The binder covers a surface formed by three parts of its target, a PaaI family thioesterase from Lichenicola: a largely nonpolar loop near the N-terminus, a short loop from the middle of the chain, and a loop that runs into a helix near the C-terminus. The binder is a helical minibinder of 75 residues. All structures and binding effects described here are computed, and none has been measured.

Target sequence: MPDIGTTPPPAGFVRLPMAGVADFTARNLPLHVRTEDGHLIGGFRVGAEHCNPAGTCHGGMIATFCDILLAFGGMFEGRLETMILPTISLSIDYLAPARPGAWMEARADIIKTTRTMLFAQAVLHTDGAASARVNGVFKVPKPDPSAIDTGAWLRGLLGV

Starting binder sequence: SKKVKKVIRKILYAIRKEIKKGMGSEKLMAAGILALRALYSGNPTEEEVKEILENIEELSEEEKKAFLEEFRKAQ

This is the structural model for those sequences.
């Protein structure tokens, strides 16, 4: 089996540090991030462990990526001072398969933020070709002064 | 325990303040996540609390010692 887990990410991406956390994201999504023009771009390399028996990336894995990317993008741009954005809805159109070794990435586009809700979307590209589109709606929680501010952390990691 | 959770919340607040200063280091986020897990469990070991504090490089050694002593009293 080829060792596709050692292929480096495209230039500019930083792997999110997941050491010591063993949660769902840390175990399943090797998320990388970068920023461009104030927007958050996320990506990951499809591994064999992400695939269905037909050898293409599982739709549920793609949904996991979308869910995390849009929430992180909202916190990154929105200065929402929260650790998480609870998902209200996520709607995905799957346009093309992605195979082991492919790089999947997307820019989180924050469409509107109200006091209580955030609306975001993205078009996913796999090795440069459009492979899915997603719309997401998230709850904006009341501010919590003891909460980790994920957006601030992402900005610090990326030097912005 | 309620007393332990209160101490962990104080540590989380300190971490949050450092993150807002633009300190987006890998260590600082690791400290935050470990502290949240400790808060959720409600029963962290002293070793786990030490690990949290050591990952907050922005705290002085005196501040770390004060948090650790407060944790010991809360057990």
């Amino acid at each position: 089996m080829p060792d596709i887990g050692t292929t480096p990410p495209p230039a500019g991406f930083v792997r999110l540090p997941m050491a010591g956390v063993a949660d769902f994201t840390a175990r399943n999504l090797p998320l990388h991030v970068r920023t461009e023009d104030g927007h958050l771009i996320g990506g990951f390399r499809v591994g064999a462990e992400h695939c269905n028996p037909a050898g293409t990336c599982h739709g549920g894995m793609i949904a996991t990526f979308c869910d995390i990317l849009l929430a992180f993008g909202g916190m990154f741009e929105g200065r929402l001072e929260t650790m998480i954005l609870p998902t209200i809805s996520l709607s995905i159109d799957y346009l093309a398969p992605a195979r082991p070794g492919a790089w999947m990435e997307a820019r989180a586009d924050i469409i509107k933020t109200t006091r209580t809700m955030l609306f975001a979307q993205a078009v996913l590209h796999t090795d440069g070709a459009a492979s899915a589109r997603v719309n997401g709606v998230f709850k904006v929680p009341k501010p919590d002064p003891s909460a980790i501010d994920t957006g601030a952390w992402l900005r610090g990691l990326l030097g912005v | 325990s309620k007393k332990v959770k209160k101490v962990i919340r104080k540590i989380l607040y300190a971490i949050r303040k450092e993150i807002k200063k633009g300190m987006g280091s890998e260590k600082l986020m690791a400290a935050g996540i470990l502290a949240l897990r400790a808060l959720y469990s409600g029963n962290p070991t002293e070793e786990e609390v030490k690990e949290i504090l050591e990952n907050i490089e922005e705290l002085s050694e005196e501040e770390k010692k004060a948090f650790l002593e407060e944790f010991r009293k809360a057990q």

At the start, Leu12, Ile15, Ile19 and Met29 from the binder's first two helices gather around target Ile148, with Ile19 and Met29 also meeting target Trp153. Binder Ile33 lies against target Val21, and binder Arg16 and Lys20 form salt bridges with target Glu81. Each step mutates the running best, which is at first the starting binder.

## Step 1: Leu36Phe

What is the expected binding outcome of Leu36Phe?

Result: Probably improved binding, and the mutation is kept. Position 36, on the binder's second helix, rests against target Met83 with either side chain. An aromatic ring offers methionine a broader face than leucine does, which may explain the gain even though binder Arg16 no longer lies against target Ala147.

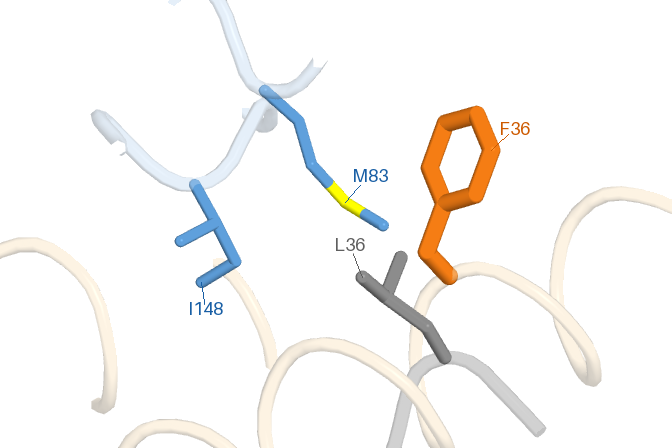
Leu36Phe is shown with the old side chain in gray, the new one in orange, and target Met83 and Ile148 in blue. Here and below, any dashes link polar atoms that lie close in one sampled model; the text follows the consensus of the predictions, so the two can differ.

## Step 2: Ile19Val and Gly22Ala

Do Ile19Val and Gly22Ala leave binding unchanged?

Result: No, predicted binding goes down, and neither is kept. Binder Ile19, on the first helix, contacts target Ile148, Ala152 and Trp153, while Gly22 in the following loop grazes target Gly156. The variant cannot be placed reliably, so its contacts are unknown. Valine may underfill the nonpolar patch, alanine may strain the loop, or both.

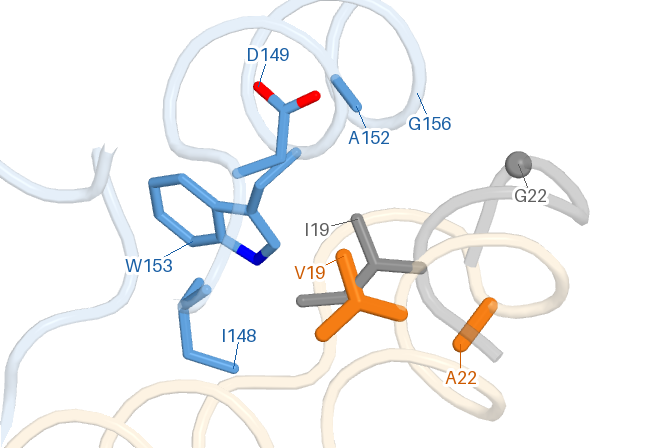
Ile19Val and Gly22Ala are shown with target Ile148, Ala152, Trp153 and Gly156.

## Step 3: Gly24Ala and Leu39Phe

How would you characterise the effect of Gly24Ala and Leu39Phe on binding?

Result: Favourable: modelled binding improves, and both carry forward. In the binder's loop, Gly24 only brushes target Trp153, Gly156 and Leu157. Ala24 settles against the latter two and makes a backbone hydrogen bond to Trp153. Binder Ser25 loses its own bond to that residue, and binder Arg16 loses one to the backbone of target Asp144.

Position 39, on the second helix, makes no lasting target contact before or after. The alanine methyl meeting the target's helix is therefore the likelier cause, though this step does not separate the mutations.

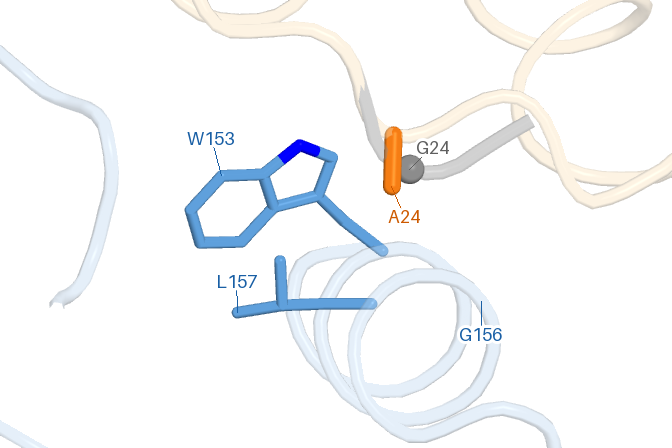
Gly24Ala is shown with target Trp153, Gly156 and Leu157.

## Step 4: Tyr13Asn and Ala24Trp

Should the pair Tyr13Asn and Ala24Trp be avoided?

Result: Yes, predicted binding drops sharply, and the running best stands. Binder Tyr13, on the first helix, skims target Pro145 and Ser146, and binder Ala24 sits close against the target's helix. The variant has no dependable bound arrangement. Tryptophan is plausibly too bulky where a methyl fits, but asparagine, a poor helix former, could share the blame.

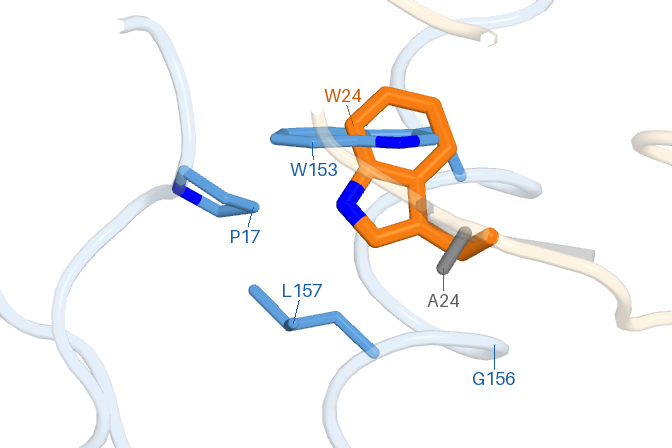
Ala24Trp, laid onto the earlier design's pose, is shown with target Pro17, Trp153, Gly156 and Leu157.

## Step 5: Tyr40Gln

Assume Tyr40Gln is introduced. Is binding predicted to drop?

Result: No, it is predicted to rise, and Gln40 joins the running best. Neither side chain at this second-helix position holds a consistent target contact in this comparison, so the contacts do not explain the gain.

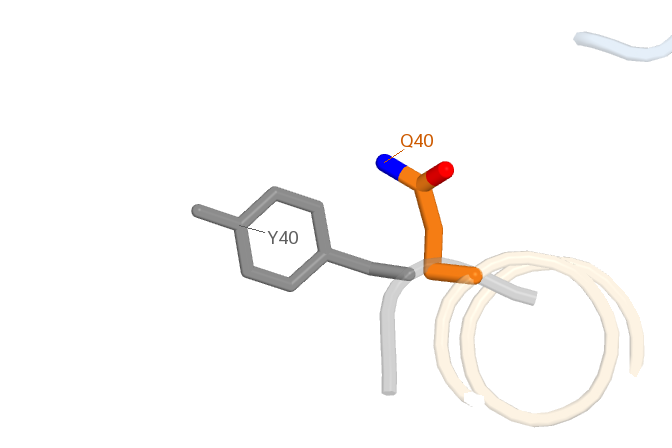
Tyr40Gln is shown, with no target residue close enough to draw.

## Step 6: Leu12Val and Phe39Tyr

What is expected to happen to binding with Leu12Val and Phe39Tyr?

Result: Binding is expected to improve, and both are kept. Binder Leu12, on the first helix, by now lies against target Ser146, as does the valine replacing it. Binder Tyr39 makes firmer contact with that serine than Phe39 does.

Elsewhere, binder Phe36 also reaches target Ser146, binder Arg9 meets target Pro145, and binder Ser25 regains its backbone hydrogen bond to target Trp153. Binder Arg16 gives up its bond to the backbone of target Pro145. The smaller valine may let the target's loop seat differently, and tyrosine may suit its polar surface, but neither can be credited from this step alone.

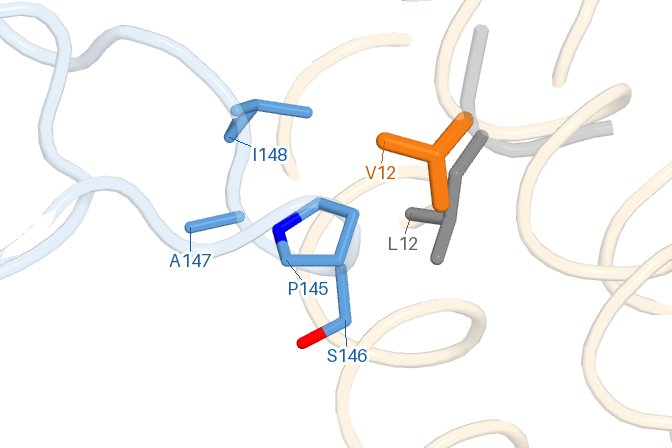
Leu12Val is shown with target Pro145, Ser146, Ala147 and Ile148.

## Step 7: Arg37Glu

Does Arg37Glu leave binding unchanged?

Result: No, computed binding falls steeply, so Arg37 stays. From the binder's second helix, the arginine hydrogen-bonds to the backbone of target Ala22, whereas glutamate finds no stable partner on the target. Glutamate is shorter and cannot donate a hydrogen bond to a backbone carbonyl, which probably accounts for the loss, though the reversed charge may also matter.

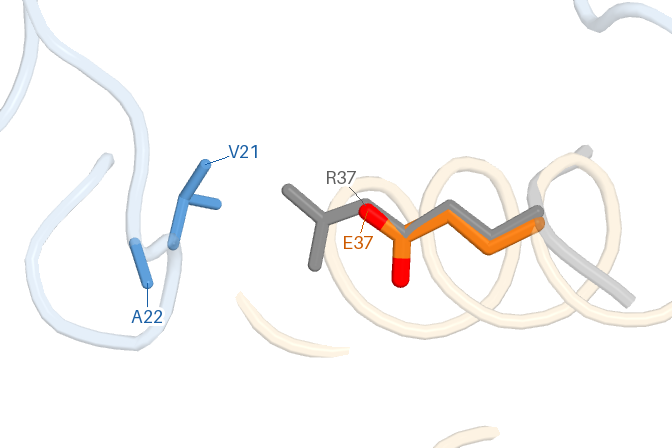
Arg37Glu is shown with target Val21 and Ala22.

## Step 8: Arg16Tyr and Gly22Gln

How do Arg16Tyr and Gly22Gln affect binding to the target?

Result: Very unfavourably: predicted binding suffers badly, and both are discarded. Binder Arg16, on the first helix, hydrogen-bonds to the backbone of target Ala147 and lies along target Ile148. Binder Gly22 just reaches target Gly156. The variant's placement is too uncertain to give new contacts. A rigid tyrosine is unlikely to reproduce arginine's reach, and glutamine may disturb the binder's loop, so either could be responsible.

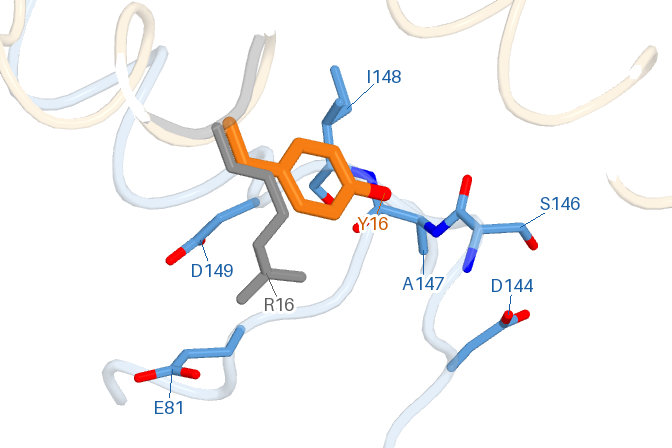
Arg16Tyr, laid onto the earlier design's pose, is shown with target residues including Glu81, Ala147 and Ile148.

## Step 9: Lys65Glu and Glu70Asp

Should Lys65Glu and Glu70Asp be avoided?

Result: Not necessarily; the pair is predicted to be roughly neutral, and the running best is unchanged. Both positions lie on the binder's fourth helix and make no sustained target contact before or after, which fits the lack of effect.

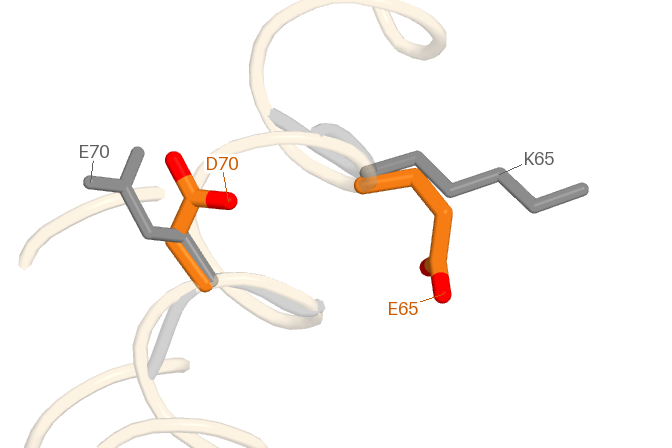
Lys65Glu and Glu70Asp are shown, with no target residue near enough to draw.

## Step 10: Val12Leu

Suppose Val12Leu is made. Is binding predicted to drop?

Result: Yes, it is predicted to drop, and Val12 stays. Leucine contacts target Ile148 in place of Ser146. Binder Phe36 loses that serine, binder Ser25 loses its hydrogen bond to target Trp153, and binder Arg9 shifts from target Pro145 to Ser146. Binder Arg16 recovers its bond to the backbone of target Pro145.

Much of the rearrangement in step 6 is thus undone with Tyr39 still present. This suggests that valine itself contributes, perhaps by leaving room for neighbouring contacts.

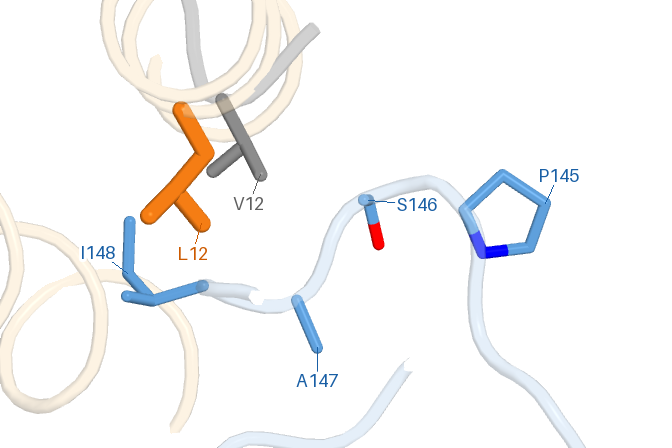
Val12Leu is shown with target Pro145, Ser146, Ala147 and Ile148.

## Step 11: Ile33Leu and Leu34Ile

What binding outcome is expected from Ile33Leu and Leu34Ile?

Result: Binding is expected to be greatly diminished, and neither is kept. Both original residues, on the binder's second helix, touch target Val21. Leu33 retains that contact, but Ile34 does not. The swap preserves size and nonpolar character, so side-chain branching appears to matter here. The lost contact points to position 34 without clearing position 33.

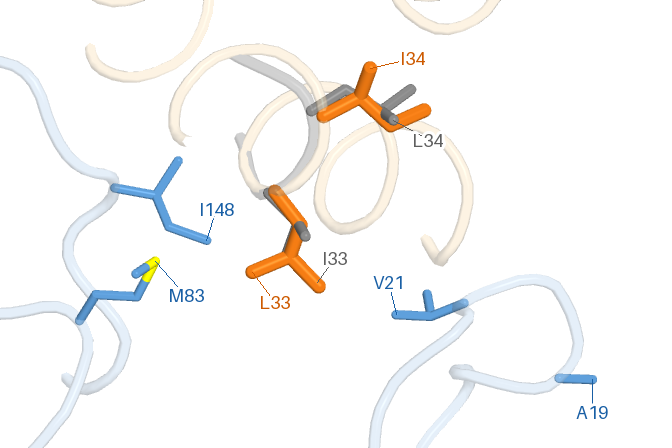
Ile33Leu and Leu34Ile are shown with target Ala19, Val21, Met83 and Ile148.

## Step 12: Glu70Asp

Does Glu70Asp alone leave binding unchanged?

Result: Yes, predicted binding is about the same, and the running best retains Glu70. The mutation shortens a fourth-helix side chain while preserving its charge, and neither version engages the target consistently.

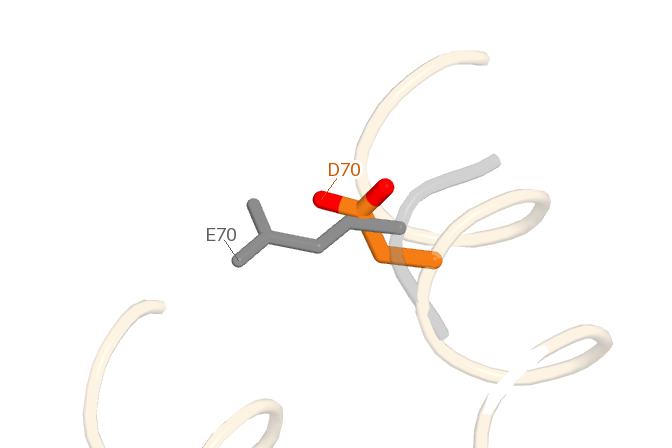
Glu70Asp is shown, with no target residue within drawing range.

## Step 13: Ile15Val and Ser25Asp

How would you describe the effect of Ile15Val and Ser25Asp on binding?

Result: Unfavourable: modelled binding weakens, and both are dropped. On the binder's first helix, Val15 still meets target Ile148, though it offers less nonpolar surface than isoleucine. In the binder's loop, the backbone hydrogen bond from Ser25 to target Trp153 gives way to a glancing contact from Asp25.

Target Ser146 also loses its contact with binder Phe36 and a hydrogen bond that binder Gln40 makes in the running best. These scattered losses suggest a shift in how the binder sits, which either mutation could cause.

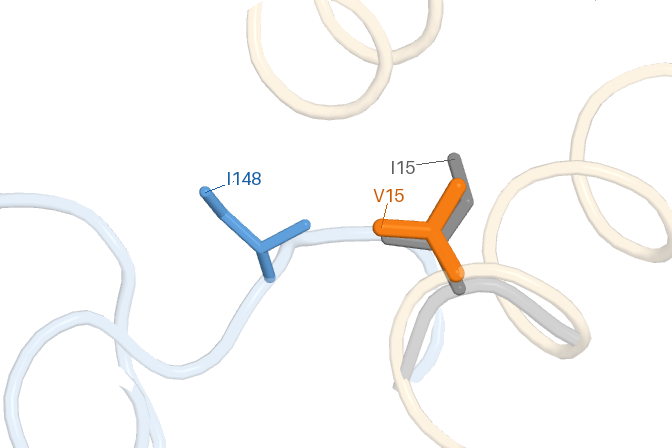
Ile15Val is shown with target Ile148.

## Step 14: Gly22Asn

Should Gly22Asn be avoided?

Result: Yes, predicted binding drops, and Gly22 stays. Both residues only graze target Gly156, so the contacts offer no explanation. The binder's loop may need backbone angles that glycine adopts most easily.

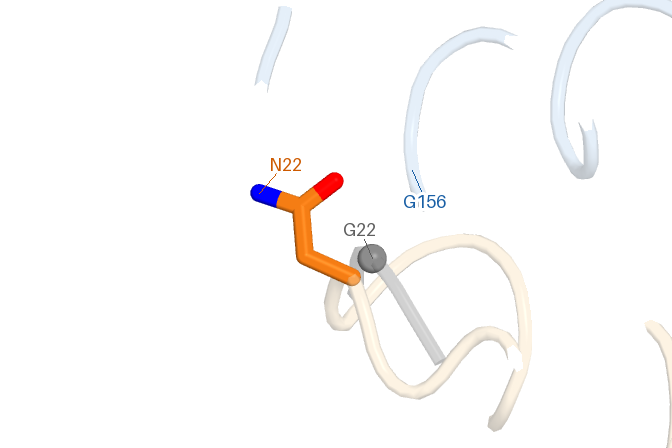
Gly22Asn is shown with target Gly156.

## Step 15: Gly22Ala

If Gly22Ala is introduced alone, is binding predicted to drop?

Result: Yes, it is predicted to drop a long way, and glycine again stays. Alanine loses the faint contact with target Gly156, and binder Gln40 loses its hydrogen bond to target Ser146. Asparagine generally tolerates glycine-like backbone angles better than alanine does, so loop strain would fit both single mutations. It could also contribute in steps 2 and 8, where this glycine is replaced too.

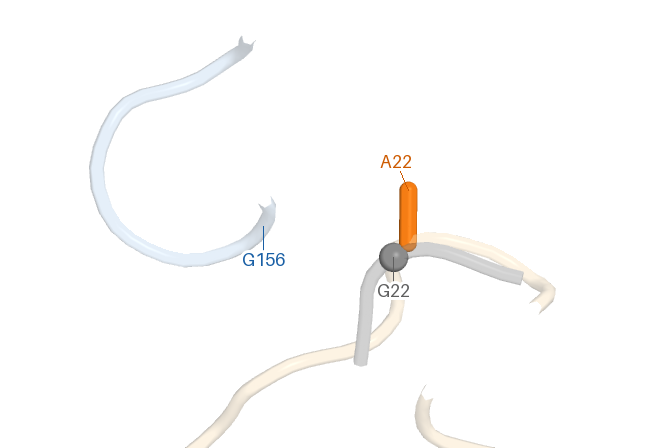
Gly22Ala is shown with target Gly156.

## Step 16: Phe36Leu

What is the expected binding outcome of Phe36Leu?

Result: Much weaker binding is expected, and Phe36 stays. The ring spans target Met83, Ser146 and Ala147, whereas leucine reaches only Met83. Binder Gln40 also loses its hydrogen bond to target Ser146, and a new contact between binder Val12 and target Ala147 does not compensate. In this design, phenylalanine seems valuable because it bridges two target loops.

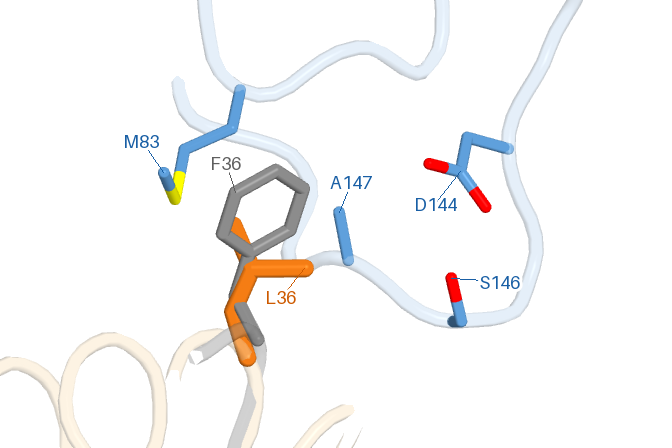
Phe36Leu is shown with target Met83, Asp144, Ser146 and Ala147.

## The overall best

The best design is the one from step 6, which is predicted to bind far better than the start and has a confidently modelled interface. It differs from the start by Leu12Val, Gly24Ala, Leu36Phe, Leu39Tyr and Tyr40Gln.

Final binder sequence: SKKVKKVIRKIVYAIRKEIKKGMASEKLMAAGILAFRAYQSGNPTEEEVKEILENIEELSEEEKKAFLEEFRKAQ

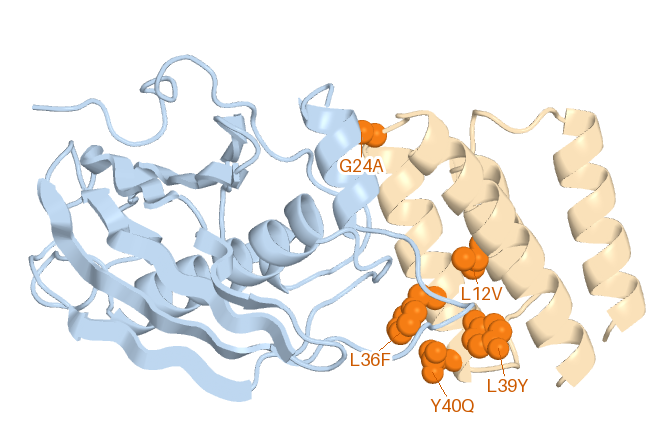
The whole final complex is shown with the target in pale blue, the binder in pale orange, and side chains that differ from the start as orange spheres.

## What does this target want from a binder?

The predictions favour a nonpolar centre, with binder Ile15, Ile19 and Met29 around target Ile148 and the latter two also against target Trp153. Beside it, binder Ile33 and Leu34 cover target Val21, and binder Glu26 lies along target Pro17 to Ala19. Support for these positions comes only from contacts and, for some, paired mutations.

Single mutations give clearer predicted preferences in the binder: phenylalanine over leucine at 36 to link target Met83 with the Ser146 loop, valine over leucine at 12 beside that loop, and arginine over glutamate at 37 to reach the backbone of target Ala22. Glutamine is favoured over tyrosine at 40, and in the final model it joins binder Tyr39 at target Ser146. The favoured design also keeps Arg16 bonded to the backbone of target Ala147, and presents a loop with Gly22, a small Ala24 and Ser25 to the target's helix.

The predictions argue against replacing binder Gly22, reversing the charge at 37, or restoring leucine at 12 or 36. Less certainly, because the mutations come in pairs, they disfavour great bulk at 24, tyrosine at 16, aspartate at 25, shorter side chains at 15 and 19, and swapped branching at 33 and 34.